Mutating a nanobody against a PqqD family lasso peptide chaperone

The binder covers a surface where the target's strands meet its helices, with exposed backbone and aromatic side chains on one side and a largely hydrophobic patch on the other. The target is a lasso peptide biosynthesis PqqD family chaperone from Gammaproteobacteria, possibly a single domain of it. Nothing here is measured: every structure and effect is a prediction.

Target sequence: MLNINKTIKRTEGIVEVVIDGELVMMSIENGAYYGLDTVASRVWELIEKPQTIKAICEQLLEEFDVTKEQCLEDIFTFLNSMDEQKVIDIVN

Starting nanobody: QVQLVESGGGLVQPRGSLRLSCAASGFPIILFPMSWYRQAPGKEREMVSTISNLFGRTNYSDSVKGRFTISRDNAKNTVYLHMNSLKPEDTAVYYCNAPNPELSPWGQGTQVTVSS

Backbone model:
């Protein structure tokens, strides 16, 4: 179960390109593409190096007009789904 | 078994309202921005509305701004399009879309007909 103290890191082998501020990603292992919008792309940028969920949410609250409750709910759902797709790893 | 199924269309009077649903199965919608498109007879398919992966950020075509509202329910894995103040020009087949290559590009859609 995710909580704000968990650390997120990128899985190896994800091919990416940024087009007009949007991230297009491909997982060769999954044979799948992901089209991340501006906010989701920012999450991906923040985990270029391992990062706690707390730190991710704190940064997003500074950059976007969103409540803490909505930020945490959306971030947990998003990161849990990325983990299920093997695009990120949950570390301790 | 990745699919999107549109529903909720029908025949409605001008200035009426409809709510469209787009149920996703086989993938979590949070991992994709979601969109509604429409295609009227003899016209190209056009974007109607988009909603972001995160934080409920939306965009609308000029022709529908202030009348249509897109929303998402990640727990139900469903996207909605609430349409108000409908006009005959809104008559079209409406399609839900996610940029997921495992999906067929377009499903059957749901027909919206606004009578004159």
């Amino acid at each position: 179960m995710l909580n704000i103290n968990k650390t997120i890191k990128r899985t190896e082998g994800i091919v990416e390109v940024v087009i007009d501020g949007e991230l297009v990603m491909m997982s060769i292992e999954n044979g799948a593409y992901y089209g991340l919008d501006t906010v989701a792309s920012r999450v991906w940028e923040l985990i270029e190096k391992p990062q706690t969920i707390k730190a991710i949410c704190e940064q997003l609250l500074e950059e976007f007009d969103v409540t803490k409750e909505q930020c945490l709910e959306d971030i947990f759902t998003f990161l849990n789904s990325m983990d299920e797709q093997k695009v990120i790893d949950i570390v301790n | 078994q990745v699919q999107l199924v549109e529903s909720g269309g029908g025949l409605v009077q001008p200035r009426g309202s409809l709510r469209l649903s787009c149920a996703a199965s086989g993938f979590p919608i949070i991992l994709f921005p979601m969109s509604w498109y429409r295609q009227a007879p003899g016209k190209e398919r056009e974007m109607v509305s988009t909603i972001s992966n995160l934080f409920g950020r939306t965009n609308y075509s000029d022709s529908v701004k202030g009348r249509f509202t897109i929303s998402r329910d990640n727990a139900k894995n469903t996207v909605y399009l609430h349409m108000n103040s409908l006009k005959p020009e809104d008559t079209a087949v409406y399609y839900c879309n996610a940029p997921n290559p495992e999906l067929s590009p377009w499903g059957q859609g749901t027909q919206v007909t606004v009578s004159s």

Numbering runs sequentially along each chain, not by an antibody scheme. In the starting design, which is the first running best, CDR1 residues I30 to P33 lie across target Y33 to G35 and helical T77, F78 and S81. In CDR2, N53 hydrogen-bonds with target D37, while L54 and F55 rest against the helices. CDR3 meets target Y33 through P101. All mutations are in the binder.

1. I to G at position 30 and L to I at position 31 have a predicted consequence for complex formation: a loss. Removing the side chain at 30 gives up packing on target T77 and F78, while I31 trades F78 for M82 and Q85. Binder N53 gains F78 but loses A40 and part of its hold on D37. Less hydrophobic cover on the helix is a plausible cause, though neither mutation is isolated.

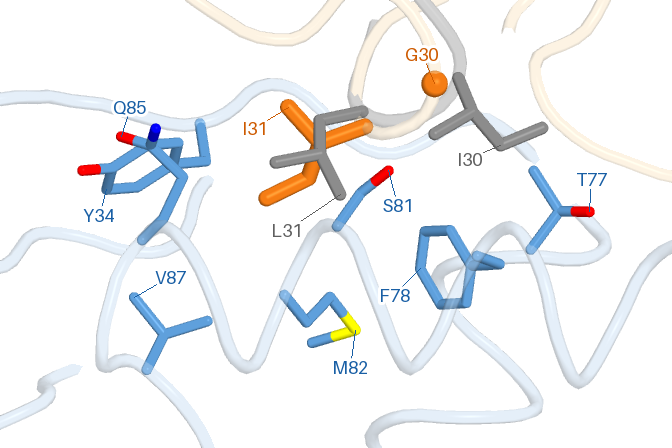
I to G at 30 and L to I at 31 near target Y34, T77 and F78, with old side chains gray, new ones orange and target residues blue. The close-ups each come from a single predicted structure, whose polar contacts are dashed; the text follows the consensus of the predictions, so the two can differ.

2. With L to N at position 31 and G to N at position 56, the mutant is predicted to roughly match the running best. N31 keeps target Y34 and loses F78, but hydrogen-bonds to S81 and pairs backbones with G35. N56 only grazes target Q70 and D74. Polar bonds may offset the lost packing. The pair is not kept.

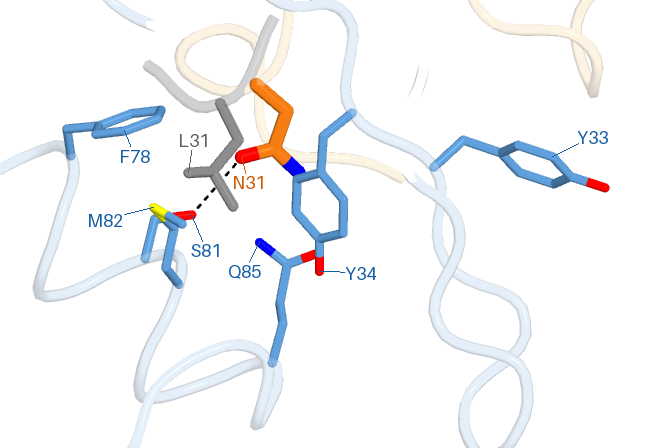
L to N at 31 among target Y34, F78 and S81.

3. The predicted effect of F to Y at position 55 on binding, judged against the running best, is a large reduction. F55 sits among target V39, L60, F64, V66, C71 and D74, and with tyrosine the complex can no longer be modelled reliably. Only a hydroxyl is added, which suggests that this mostly nonpolar pocket lacks room or a partner for it.

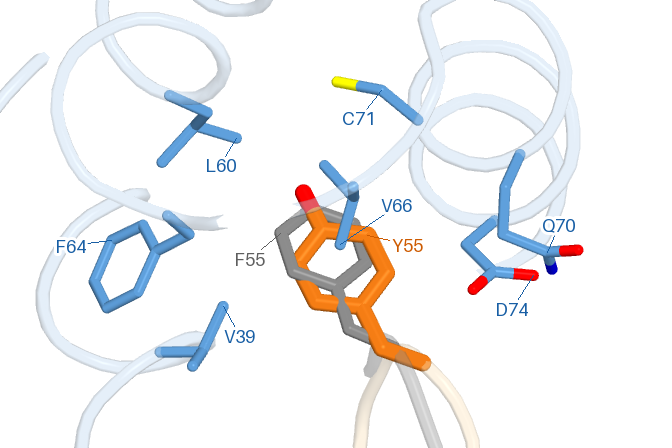
F to Y at 55 among target V39, L60, F64 and C71.

4. P to D at position 33 brings a predicted loss in complex formation. Proline rests on target G35, whereas aspartate lies against target D37, setting two negative charges together. Binder N53 loses A40 and its bond to the D37 backbone, and L31 leaves S81. Repulsion is the likely cause, perhaps with a loosening of CDR1.

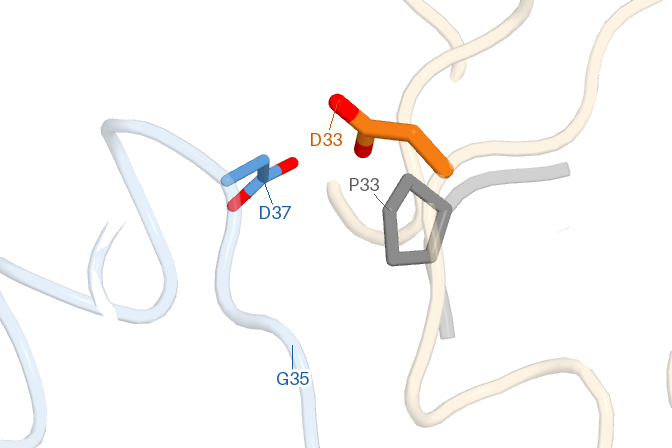
P to D at 33 beside target G35 and D37.

5. Given L to M at position 31 and F to I at position 32, the mutant is predicted to underperform the running best. M31 keeps leucine's partners and adds target M82 and Q85, and binder N74 reaches T77. However, I32 holds Y34 without Y33, and binder P33 leaves G35. The extra reach along the helix apparently fails to repay the losses along the strand.

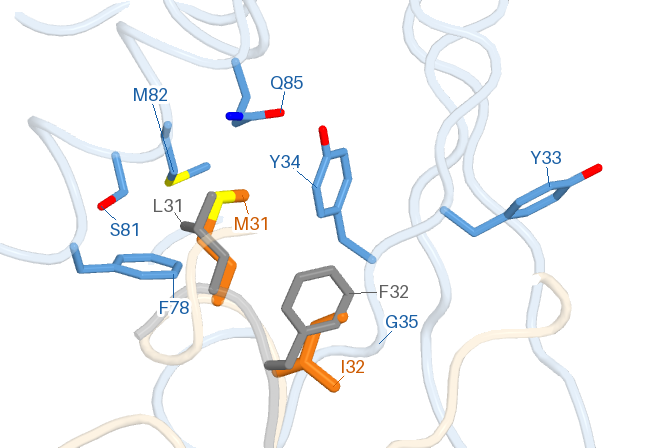
L to M at 31 and F to I at 32 near target Y33, Y34 and M82.

6. The expected effect of S to E at position 52 and R to N at position 57 is a reduction in binding. Serine only brushes target D37, while glutamate presses a like charge against it. N57 gives up arginine's contact with target V39. Binder L54 gains a backbone hydrogen bond to D37, but N53 leaves A40. As in mutant 4, an acid beside D37 is the suspect.

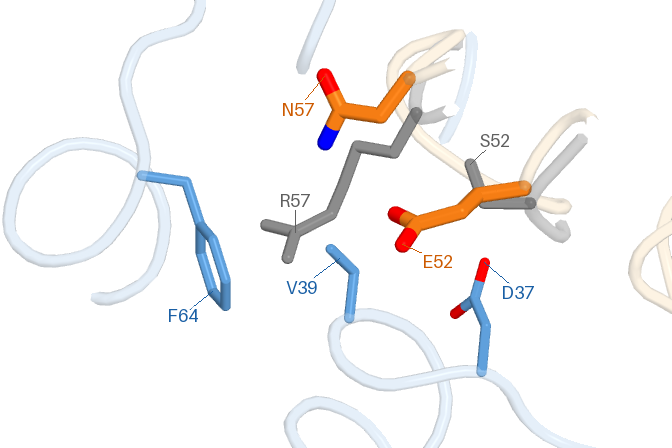
S to E at 52 and R to N at 57 near target D37 and V39.

7. For L to V at position 54, the predicted consequence for complex formation is a large loss. Leucine bridges target V39 and A40 on one side and D74 and F78 on the other, and the valine mutant finds no dependable placement. Both residues are hydrophobic, so the shorter, beta-branched valine probably fails on reach and shape.

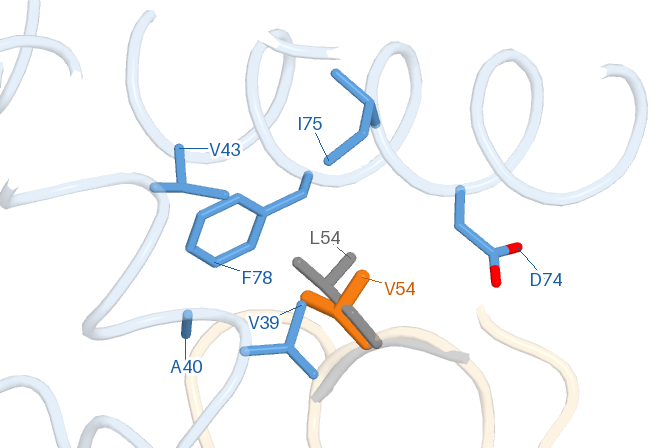
L to V at 54 among target V39, A40, D74 and F78.

8. With L to K at position 31 and S to L at position 52, the mutant is predicted to fall far below the running best. No trustworthy pose emerges, so the new contacts are unknown. Lysine may put a charge where leucine meets target Y34 and F78, and L52 offers nothing polar to D37. Either could be responsible.

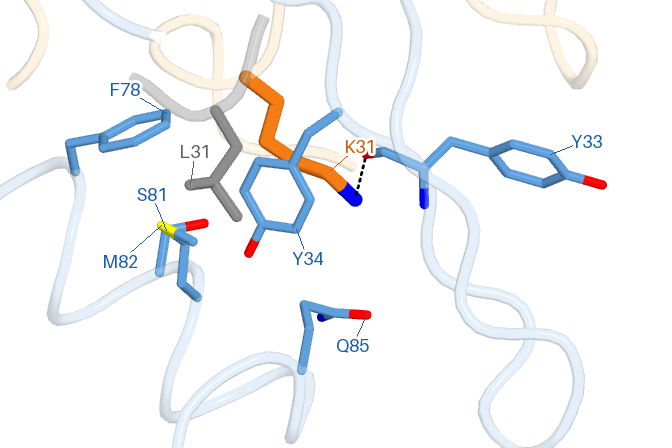
L to K at 31 near target Y34, F78 and S81.

9. The predicted effect of P to N at position 28 and N to H at position 53 on binding is a reduction. Position 28 only skims target S81 either way. H53 keeps its bonds with D37 and adds the G35 backbone, the D37 side chain and packing on L36. Meanwhile binder L31 loses F78 and P33 loses G35. The cost may lie in CDR1, but the contacts do not settle it.

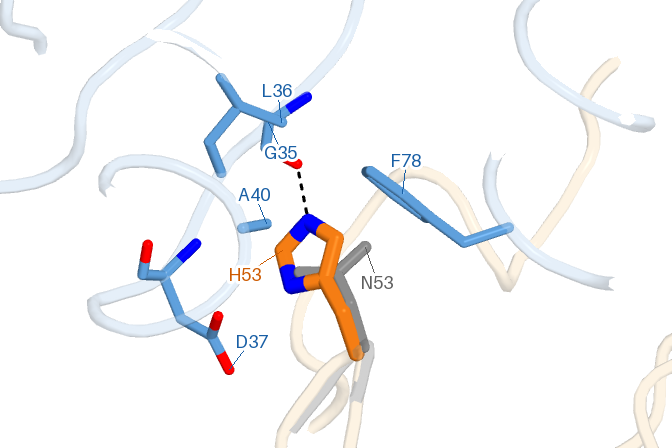
N to H at 53 beside target G35, L36 and D37.

10. F to L at position 32 and S to N at position 52 bring a large predicted loss in complex formation. L32 keeps target Y34 but exchanges Y33 for G35, which binder P33 leaves. N52 lies on D37 without a hydrogen bond. Losing aromatic contact with Y33 may contribute, but these modest shifts do not explain so large a drop.

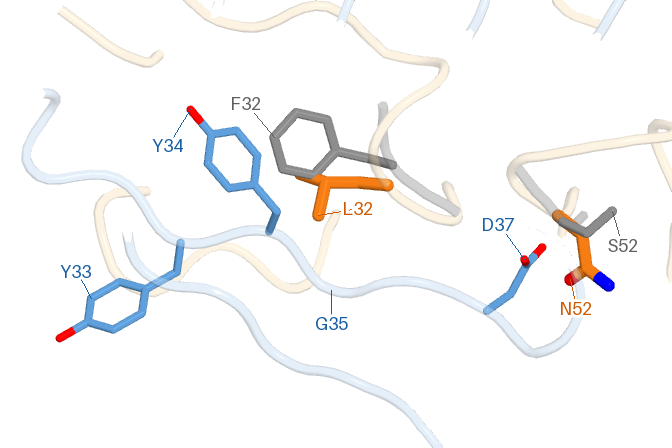
F to L at 32 and S to N at 52 near target Y33, Y34 and D37.

11. Carrying L to S at position 31 and F to W at position 55, the mutant is predicted to trail the running best by far. Its placement is too uncertain to give contacts. Serine is small for leucine's seat on target Y34 and F78, and tryptophan is bulky for the pocket at L60 and F64. Mutant 3 makes the pocket the likelier problem, without clearing S31.

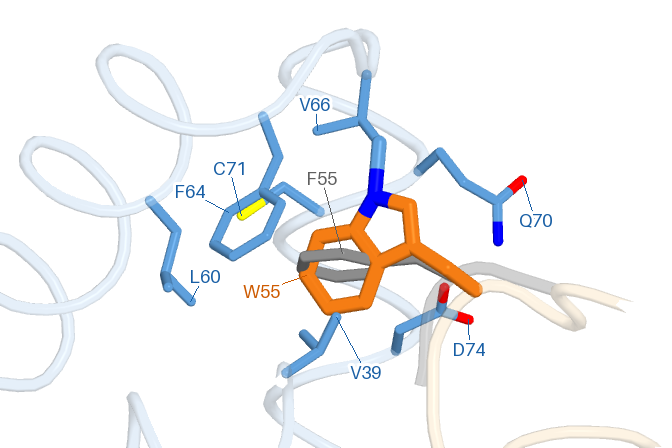
F to W at 55 among target L60, F64, V66 and C71.

12. The predicted effect of N to Q at position 53 and R to E at position 57 on binding is an improvement. Q53 retains target D37 and A40, and adds packing on L36 and a hydrogen bond to the G35 backbone. E57 leaves V39, and binder P33 leaves G35. The longer, flexible amide may suit this exposed backbone, but H53 makes similar contacts in a losing mutant, and E57 may share the credit. Both mutations enter the running best.

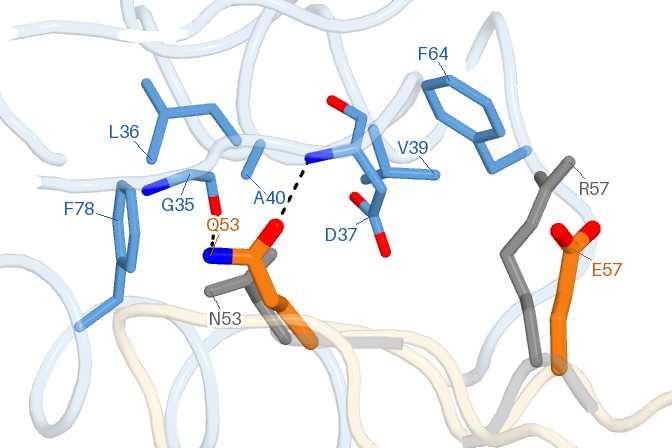
N to Q at 53 and R to E at 57 near target G35, L36, D37 and V39.

13. S to L at position 104 yields a predicted gain in complex formation. Neither residue holds a steady contact with the target. Elsewhere, binder P28 and L31 gain target Q85 and L103 gains V24, while P101 and E102 leave Y33. The benefit therefore seems indirect, perhaps through the shape of CDR3. L104 is carried forward.

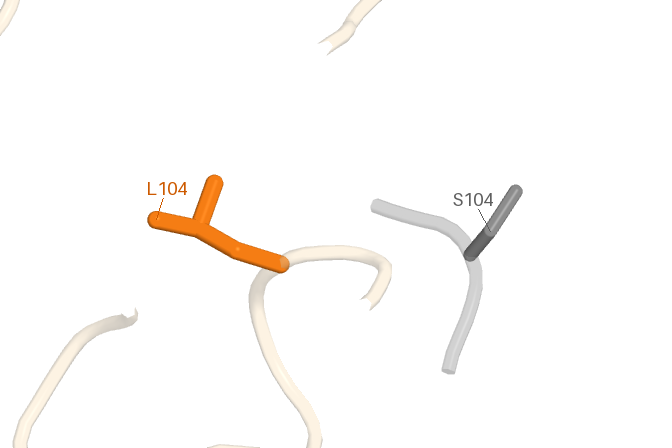
S to L at 104, with the old binder laid onto the new pose and no target residue close enough to draw.

14. With F to L at position 32 and N to S at position 100, the mutant is predicted to underperform the running best. F32 by now covers target Y33, Y34 and G35, of which leucine keeps only G35. Position 100 stays marginal, grazing target E22 but no longer I19, and binder L103 loses V24. Uncovering the tyrosines is a plausible cost.

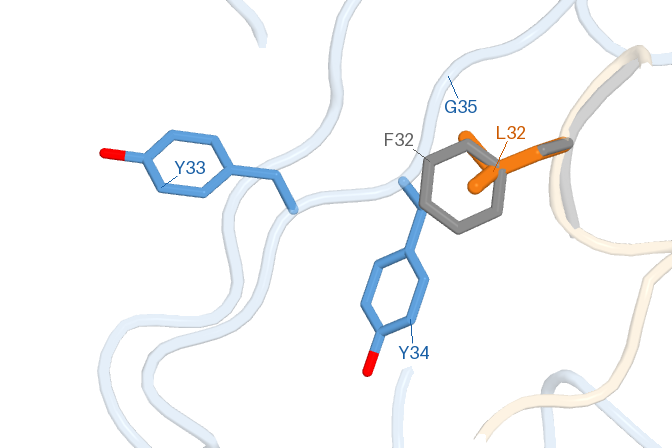
F to L at 32 beside target Y33, Y34 and G35.

15. The predicted effect of F to N at position 32 and S to K at position 52 on binding is about neutral. N32 gives up target Y33 but keeps Y34 and hydrogen-bonds to the G35 backbone. K52 lies against D37, with no salt bridge evident. Binder L31 gains M82 and Q53 loses L36. The new bond or the opposite charge may compensate for the ring, so neither an aromatic at 32 nor a small residue at 52 looks essential. The running best stands.

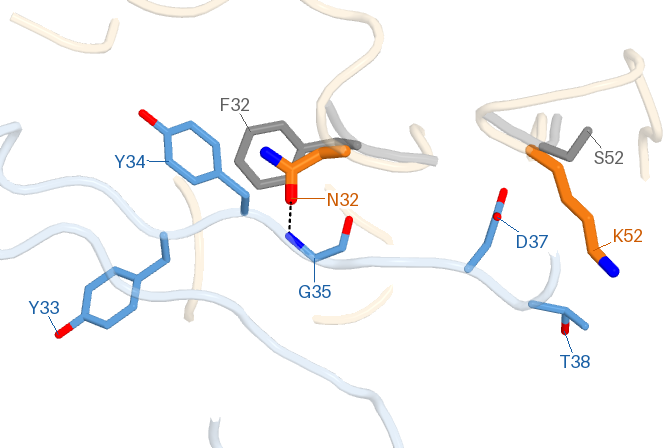
F to N at 32 and S to K at 52 near target Y34, G35 and D37.

16. N to G at position 100 and E to P at position 102 have a predicted consequence for complex formation: a gain. G100 drops faint contacts with target I19 and E22. Where glutamate has no steady partner, P102 packs on target V24 and Y33, and binder L103 exchanges V24 for a backbone hydrogen bond to Y33. Glycine may permit a turn that proline then fixes against the strands. Both mutations are kept.

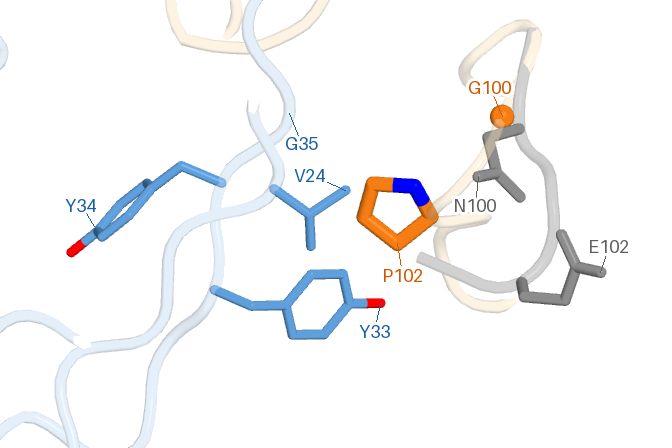
N to G at 100 and E to P at 102 near target V24 and Y33, with the old binder laid onto the new pose.

The overall best is mutant 16, which carries Q53, E57, G100, P102 and L104. It is predicted to bind far better than the starting design, with a confidently modelled interface.

Final nanobody: QVQLVESGGGLVQPRGSLRLSCAASGFPIILFPMSWYRQAPGKEREMVSTISQLFGETNYSDSVKGRFTISRDNAKNTVYLHMNSLKPEDTAVYYCNAPGPPLLPWGQGTQVTVSS

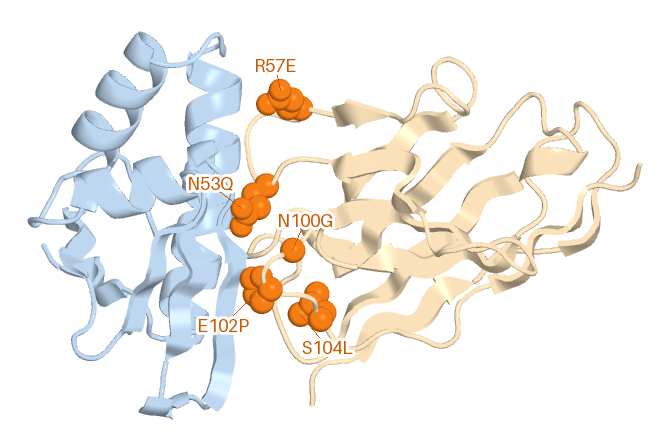
The whole final complex, with the target pale blue, the binder pale orange and side chains that differ from the start as orange spheres.

Against this target, the predictions favor L54 and F55 as hydrophobic anchors, the leucine between target V39 and F78 and the phenylalanine in the pocket at F64, V66 and C71. They favor a flexible amide at 53, bonding to the backbone of target G35 and D37, in a design that also has E57. In CDR1, I30, L31 and F32 cover target F78 and the tyrosines, although mutants with a hydrogen-bonding asparagine at 31 or 32 hold level. In CDR3, G100 with P102 brings packing on target V24 and Y33, and L104 helps without steady contact. The predictions argue against valine at 54, larger or more polar rings at 55, aliphatic replacements for F32, and acids at 33 or 52, which face target D37.